# Designing an antibody Fv against a CR-type domain-containing protein

The target is a CR-type domain-containing protein from the Terrabacteria group: MMLHKCAFCQGTGKVRRSFKHGFSTCQVCSGRGMNYVEEPAVTCVFCGGTGIQPNAYPYALLTCSVCSGKGVVTLKEPSILCPDCSGAGRTVDGRLYCLTCKGKGRVESKESGVKV

The starting Fv, numbered sequentially along each chain, is: VH: EVQLVESGAEVKKPGASVKVSCKASGYTFDDYAIHWVRQAPGQRLEWMGWIIIYIDFTKYSQKFQDRVTITRDTSASTAYMELSSLRSEDTAIYYCAREPVFMADSPDDEPEEYTIYWGQGTLVTVSS VL: QSALTQPASVSGSPGQSITISCTGTSSDIGGGNYVSWFQQHPGKAPKLMLYDVNKRASGVSSRFSGSKSGNTASLTISGLQAEDEADYYCSSGGDFFLWVFGGGTKLTVL

Structure prediction before any mutation:
């Protein structure tokens, strides 16, 4: 596992919850500004590495449902492009993550040998 | 009283850059996002980009991403929009606008009050 | 991304109801993206009227209402008044809350 900058809070460790409460500890990184992620890690294609859920309400930024706000996901090699989303990580309309790859855009291959 | 006061009108030559400021008062600057929107004479509104102040997070319109930079100075409660490589079609009024934005735990977390406050607009004229 | 399509102008008489349409695609309005409506009087900055399809901004009259069906959002102004004469812009968001504006509709009160 390695540390990666928390995308949801942009490394600050703090998030704005509402006007009444001001800043509070980022729920993704628990205030550290960094998250442990199992390697190899790649940028989350569903949110584009922002850690923010696409197509949320304009005033309410929610954690990305694929990377949980971290901005990166573990993707072991070898892998291939997801046959259902062709690497997009999203449904055709772009609102939901692709279930086949779980939003990662690629599927891990269990075939590890070189085929000649 | 919430106010956004923009810098004065500017006249620029093609190829130059312009930096418009937006000074906020009457509220906690860090608690909001600032949008930049322009309007050429007789034309529709055109979104340029935004910044979430407290985390310095920016996103730009695809049209402007190669030429626009949005920044802020929290000690001065001021946001900036800089547009480079100006052309005559960049002649427009440039507005800053404040939007309440927060990181929610749930979609049920709604603001108690939602509206958008606008600056007065900055006319930028690009002519040779 | 394509701009949202609005009629260039609409007109109505005082006391009537009028509706301004805003048509997008299945990837924006039809895809569940939020929709906002702005009013702009000549020489003035825009004013937010509605957000998230049908929610009124603070201080906006209940005469303004919004709806959405398929790829089309609508702004309805009931009890039309002279001060409602203005330009009206719809907007819709996408990834990361981009604002895509419509071309605007000039409302004339006759």
């Amino acid at each position: 596992m390695m540390l990666h900058k928390c995308a949801f809070c942009q490394g600050t460790g703090k998030v704005r919850r509402s006007f009444k409460h001001g800043f509070s500890t980022c729920q993704v990184c628990s205030g550290r500004g960094m998250n442990y992620v199992e390697e190899p890690a790649v940028t989350c294609v569903f949110c584009g590495g922002t850690g923010i859920q696409p197509n949320a309400y304009p005033y309410a930024l929610l954690t990305c449902s694929v990377c949980s706000g971290k901005g990166v996901v573990t993707l072991k090699e070898p892998s291939i492009l997801c046959p259902d989303c062709s690497g997009a990580g999203r449904t055709v309309d772009g609102r939901l993550y692709c279930l086949t790859c779980k939003g990662k855009g690629r599927v891990e291959s269990k075939e590890s040998g070189v085929k000649v | 009283e919430v106010q956004l006061v923009e810098s004065g009108a500017e006249v620029k030559k093609p190829g130059a850059s312009v930096k418009v400021s937006c000074k906020a008062s009457g509220y906690t600057f860090d608690d909001y996002a600032i949008h930049w929107v322009r309007q050429a004479p007789g034309q529709r509104l055109e979104w340029m980009g935004w910044i979430i102040i407290y985390i310095d997070f920016t996103k730009y319109s695809q049209k402007f991403q190669d030429r626009v930079t949005i920044t802020r100075d929290t000690s001065a409660s001021t946001a900036y929009m800089e547009l480079s490589s100006l052309r005559s079609e960049d002649t427009a009024i440039y507005y800053c606008a404040r939007e309440p934005v927060f990181m929610a735990d749930s979609p049920d977390d709604e603001p108690e009050e939602y509206t958008i406050y606008w600056g007065q607009g900055t006319l930028v004229t690009v002519s040779s | 991304q394509s701009a949202l399509t609005q009629p260039a102008s609409v007109s109505g008489s005082p006391g009537q109801s009028i509706t301004i349409s805003c048509t997008g695609t299945s990837s924006d309005i039809g895809g569940g993206n939020y929709v906002s409506w702005f009013q702009q009087h000549p020489g003035k900055a825009p004013k937010l009227m509605l957000y998230d399809v049908n929610k009124r901004a603070s201080g906006v009259s209940s005469r303004f209402s919004g709806s959405k069906s398929g790829n089309t959002a609508s702004l309805t102004i009931s009890g039309l008044q002279a001060e409602d004469e203005a330009d009206y812009y719809c907007s819709s968001g996408g990834d990361f809350f981009l604002w895509v504006f419509g071309g605007g509709t000039k409302l004339t009160v006759l």

All structures and binding effects here are computed, with modelled complexes and their interface scores standing in for measurements.

## CDR-H2, CDR-H3 and the VL loops

What does VH Tyr54→Asn do in CDR-H2? Predicted affinity is lower. A large aromatic ring becomes a small amide, but neither design docks convincingly, so no lost contact can be blamed.

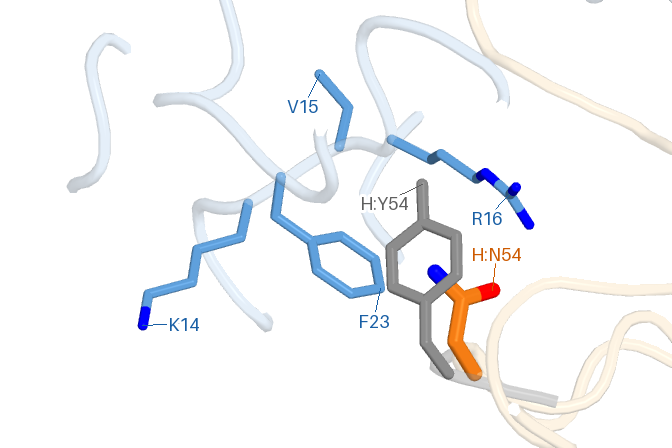
VH Tyr54→Asn near target Lys14, Val15, Arg16 and Phe23, with the old side chain gray, the new one orange and the target blue. These views use one predicted model apiece and draw its polar contacts as dashes; the discussion ignores those that don't recur across predictions.

How does VL Phe96→His fare in CDR-L3? Predicted affinity is about the same. The more polar ring rests against target Pro54 and hydrogen-bonds to Arg90, but the starting design offers no reliable pose for comparison and remains the running best.

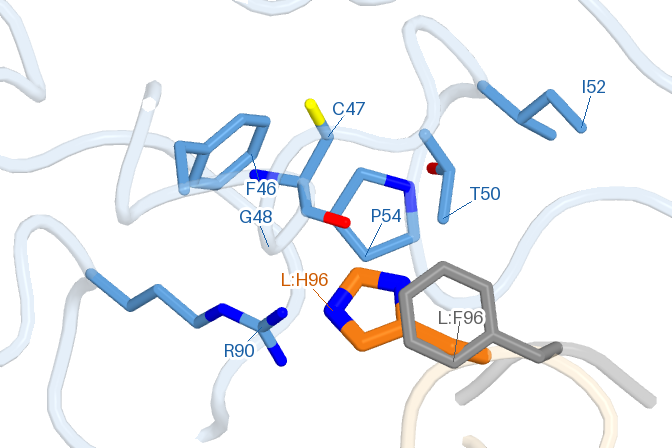
VL Phe96→His near target Phe46, Pro54 and Arg90.

What about VH Glu112→Ala in CDR-H3? The score hardly moves, and the replacement is not kept. Alanine makes no consistent target contact, and the acid seems dispensable at this stage.

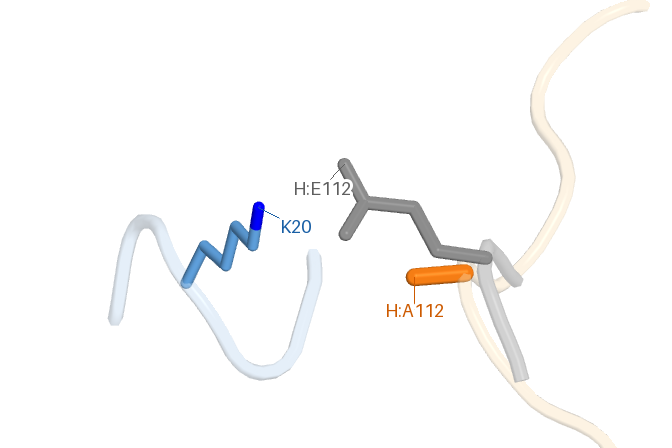
VH Glu112→Ala near target Lys20.

What happens when VH Tyr54→Met joins VL Lys55→Tyr in CDR-L2? The pair is predicted to diminish binding. One site loses a ring and the other trades a charge for one, but their effects cannot be separated and the pose stays uncertain.

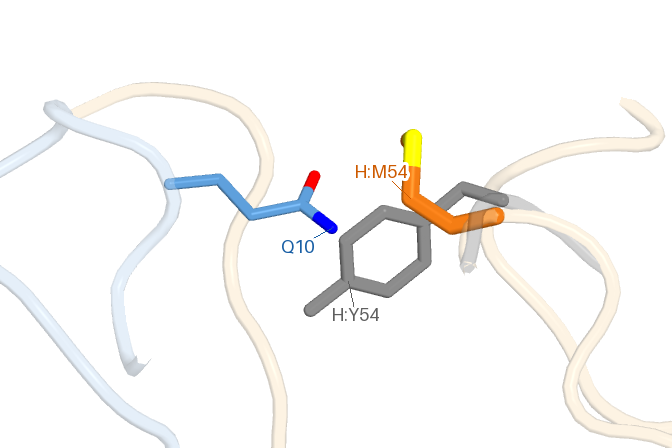
VH Tyr54→Met near target Gln10, with the old binder laid onto the new pose.

And VH Tyr54→Ala with VH Ser106→Arg in CDR-H3? This variant is inferior by the score, again without a dependable pose. Every loss so far removes VH Tyr54, which suggests that it matters, although only the asparagine variant tests it alone.

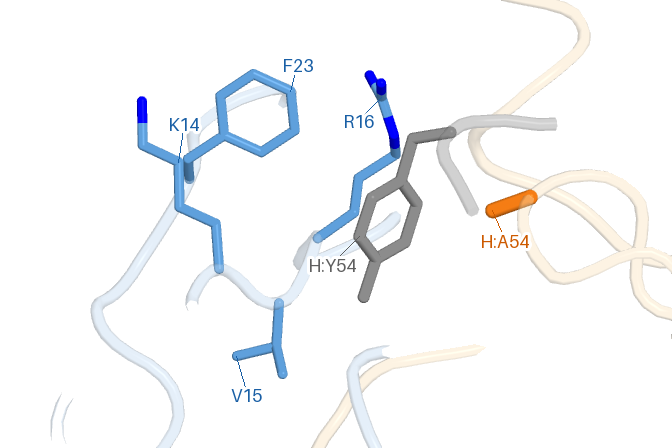
VH Tyr54→Ala near target Lys14, Val15, Arg16 and Phe23.

How does the neighbouring replacement VH Ile55→Asn perform? Predicted affinity increases, making this the running best. The Fv now has a credible pose, with the asparagine against target Gln10. An amide plausibly suits that polar neighbour better than a hydrocarbon does, though no hydrogen bond is seen.

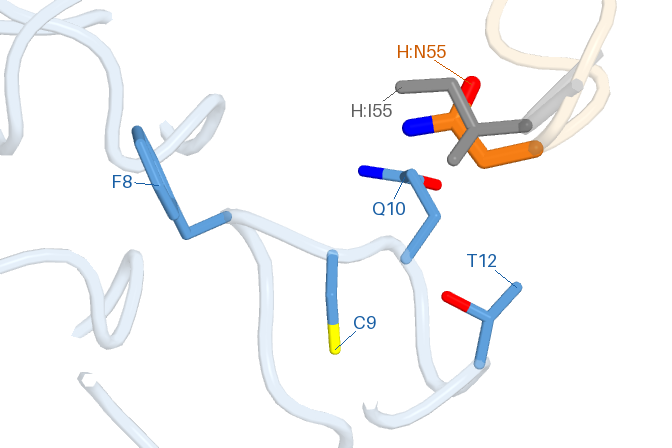
VH Ile55→Asn near target Phe8, Cys9, Gln10 and Thr12.

## CDR-L3 and its surroundings

What follows from VL Phe96→Leu? Predicted affinity is essentially unchanged, so phenylalanine stays. The ring touches target Cys47 and Thr50, while leucine reaches only Thr50. Together with the histidine result, this suggests a tolerant position.

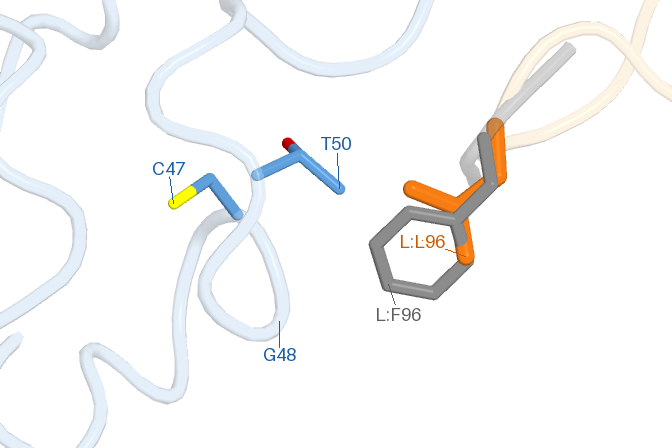
VL Phe96→Leu near target Cys47, Gly48 and Thr50.

What does VL Phe97→Asn do next door? It is predicted to boost binding and is carried forward. The phenylalanine lay against target Ile52, Pro58 and Leu61, whereas asparagine has no lasting partner. VL Phe96 also loses its contacts, and VH Phe102 leaves target Ser18. These losses do not explain the gain; perhaps removing the ring lets the Fv settle differently.

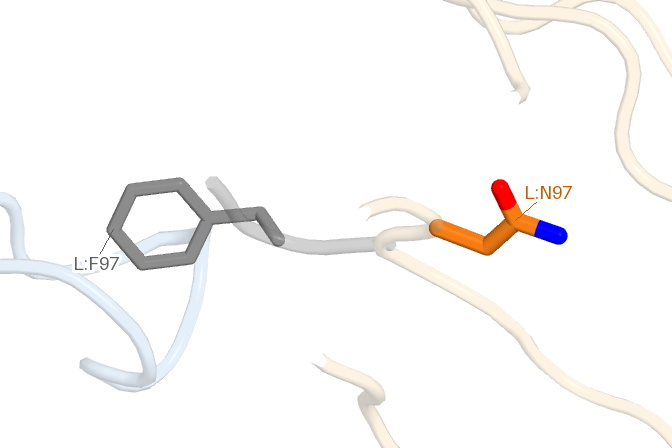
VL Phe97→Asn, with the old binder laid onto the new pose and no target residue close enough to draw.

How do VH Asp31→Ala in CDR-H1 and VL Tyr34→Phe in CDR-L1 fare together? Predicted affinity decreases. Alanine still touches target Arg16 but cannot form the aspartate's salt bridge. Without its hydroxyl, the VL ring keeps target Pro58 and loses Tyr57. Either loss could be responsible, and a new contact between VH Tyr54 and target Val15 does not compensate.

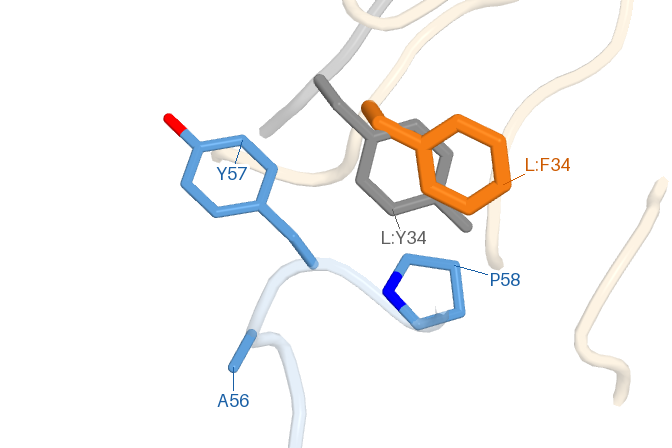
VL Tyr34→Phe near target Ala56, Tyr57 and Pro58.

What comes of VH Glu110→Asp in CDR-H3 with VL Asp95→Phe? Predicted affinity is higher, and both enter the running best. Either acid at VH 110 only grazes target Tyr59. At VL 95, an aspartate that brushed target Asn55 gives way to a ring nestled against Phe46, Pro54, Arg90 and Gly94, while VH Phe102 regains target Ser18. Aromatic rings pack well with proline and arginine, so the phenylalanine is the likelier contributor, though it is not tested alone.

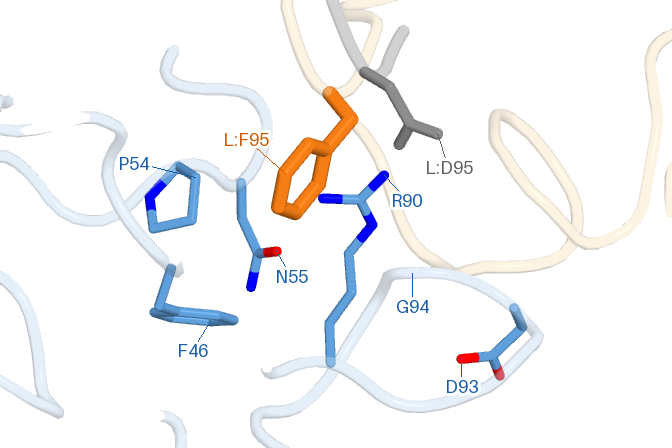
VL Asp95→Phe near target Phe46, Pro54, Arg90 and Gly94.

What if the reversal VH Asn55→Ile accompanies VL Phe95→Val? The variant is inferior by the score. Valine misses the ring's whole patch and meets only target Asp93. Isoleucine still touches target Gln10, but VH Phe57 loses that residue, and VH Tyr54 loses its packing and hydrogen bond with target Lys14. VL Asn33 gains a hydrogen bond to target Arg95, yet both edited regions are disturbed, so either could account for the decline.

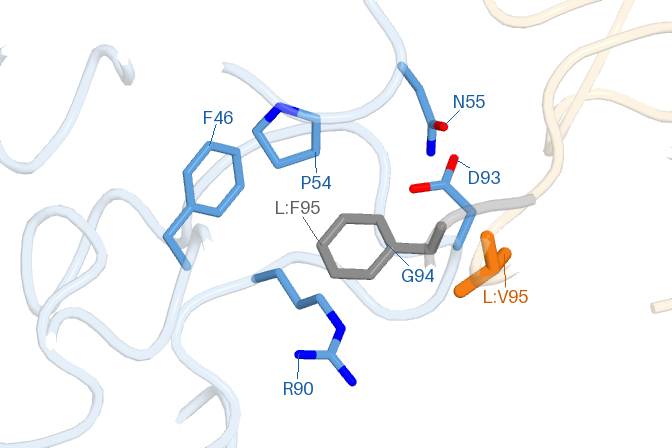
VL Phe95→Val near target Phe46, Pro54, Arg90 and Asp93.

How does VH Ser106→Asp combine with VL Leu98→Tyr? The pair is superior by the score and becomes the running best. Serine skimmed target Leu62, and aspartate makes no regular contact. Tyrosine, however, reaches target Pro58, where leucine had no stable partner. A ring against proline is a plausible source of the gain, although the added charge may also contribute.

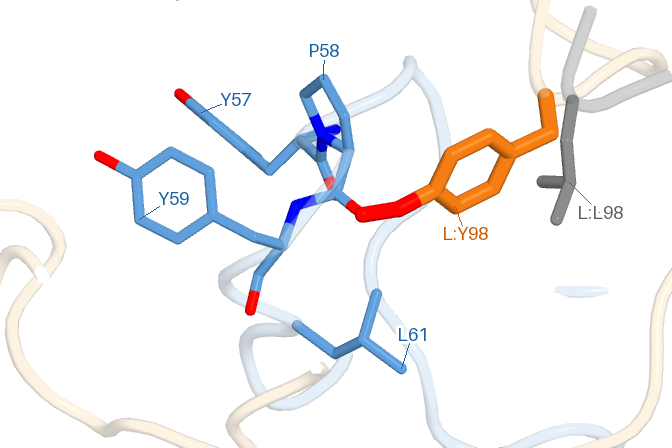
VL Leu98→Tyr near target Tyr57, Pro58, Tyr59 and Leu61.

## CDR-H1, CDR-L1 and CDR-H2

What do VH Asp31→Ala and VL Tyr34→Phe do in this newer background? Predicted affinity is far lower. The salt bridge to target Arg16 disappears, leaving alanine only glancing contact with Arg16 and Phe19. VL Tyr34 now spans target Ala56 through Tyr59, but phenylalanine retains just Pro58, so there may be more to lose than before. CDR-H3 also rearranges: VH Glu99 leaves target Tyr59, VH Val101 meets it, and VH Phe102 and Ala104 reach target Ala60.

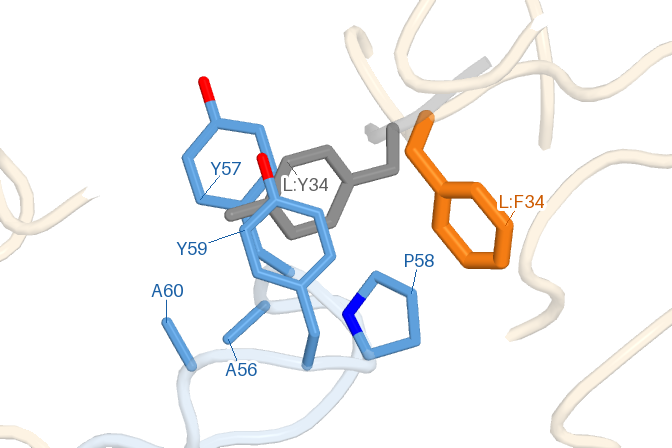
VL Tyr34→Phe near target Ala56, Tyr57, Pro58 and Tyr59.

How does VH Ile52→Val fare in CDR-H2? It is predicted to diminish binding. Isoleucine only just reaches target Leu61, and valine, one carbon smaller, no longer holds that contact. VH Glu99 also loses target Tyr59, hinting that the isoleucine helps position nearby residues.

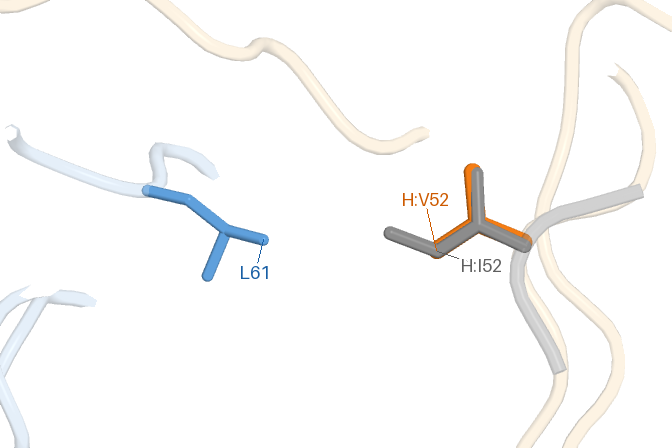
VH Ile52→Val near target Leu61.

What is the effect of VH Tyr54→Phe? Predicted affinity decreases. The ring still lies against target Lys14 and Phe23, but the Thr12 contact and the hydrogen bond to the Lys14 backbone are gone, even as VH Ala104 gains target Ala60. Since only the hydroxyl is removed, it probably helps anchor this loop, consistent with the earlier losses at this position.

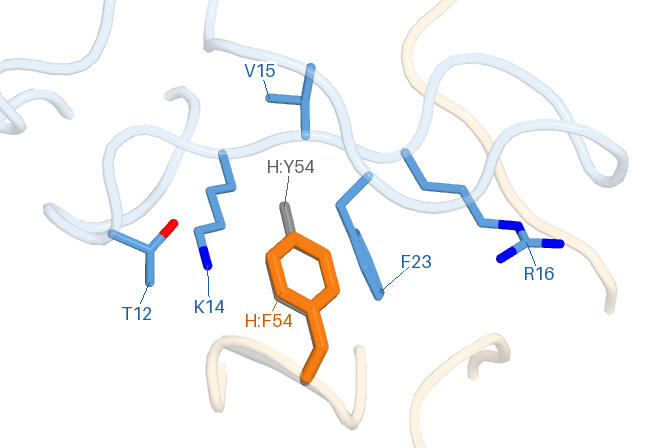
VH Tyr54→Phe near target Thr12, Lys14 and Phe23.

What happens with VH Asp31→Ala plus VH Phe57→Leu in CDR-H2? Predicted affinity falls sharply, and the model no longer places the Fv reliably. The aspartate formed the salt bridge to target Arg16, and the phenylalanine covered target Gln10, Thr50 and Ile52. Removing the charge and the ring together leaves their separate shares unknown.

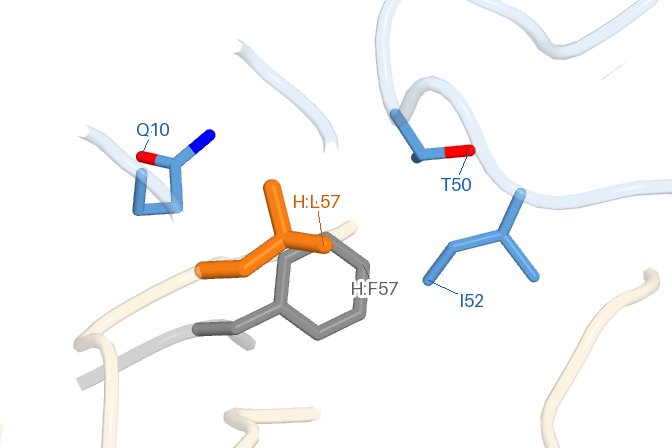
VH Phe57→Leu near target Gln10, Thr50 and Ile52.

## What the target wants

The overall best design carries VH Ile55→Asn, Ser106→Asp and Glu110→Asp, with VL Asp95→Phe, Phe97→Asn and Leu98→Tyr. It is far superior to the start by the score, and its predicted interface is moderately confident.

Its sequence is: VH: EVQLVESGAEVKKPGASVKVSCKASGYTFDDYAIHWVRQAPGQRLEWMGWIIIYNDFTKYSQKFQDRVTITRDTSASTAYMELSSLRSEDTAIYYCAREPVFMADDPDDDPEEYTIYWGQGTLVTVSS VL: QSALTQPASVSGSPGQSITISCTGTSSDIGGGNYVSWFQQHPGKAPKLMLYDVNKRASGVSSRFSGSKSGNTASLTISGLQAEDEADYYCSSGGFFNYWVFGGGTKLTVL

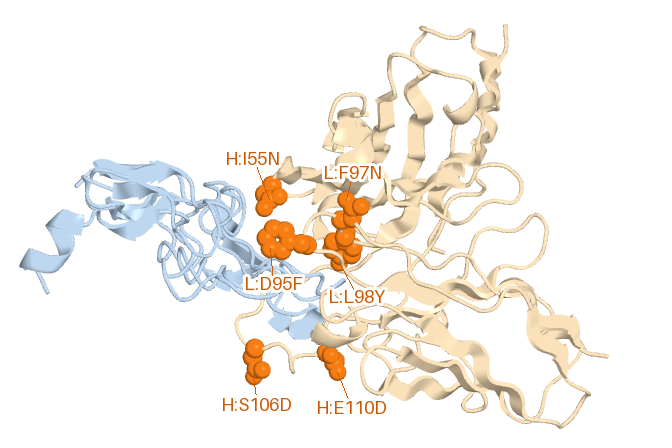
The whole final complex, with the target pale blue, the binder pale orange and side chains that differ from the start as orange spheres.

In the model, CDR-H3 forms the centre of the interface. VH Phe102 and Met103 pack against target residues including Phe8, Val15, Phe19, Tyr59 and Leu61, and together with VH Ala104 they make backbone hydrogen bonds to target Arg16, Tyr59 and Leu61. These positions were never varied. VH Glu112 ends up in a salt bridge with target Lys20, although its early replacement made little difference.

Around this core, single replacements show that the predictions favor tyrosine at VH 54, with its hydroxyl available to the target Lys14 backbone. They also prefer isoleucine over valine at VH 52, asparagine over isoleucine at VH 55, and asparagine over phenylalanine at VL 97. VL 96 appears tolerant.

On the less direct evidence of paired replacements, the predictions favor an acid at VH 31 facing target Arg16, and aromatic side chains at several sites: VH Phe57 by target Gln10, Thr50 and Ile52, VL Phe95 by target Phe46, Pro54 and Arg90, and VL Tyr34 and Tyr98 by target Pro58. They argue against shrinking the VH 57 and VL 95 rings, stripping the hydroxyl from VH Tyr54 or VL Tyr34, and neutralizing VH Asp31.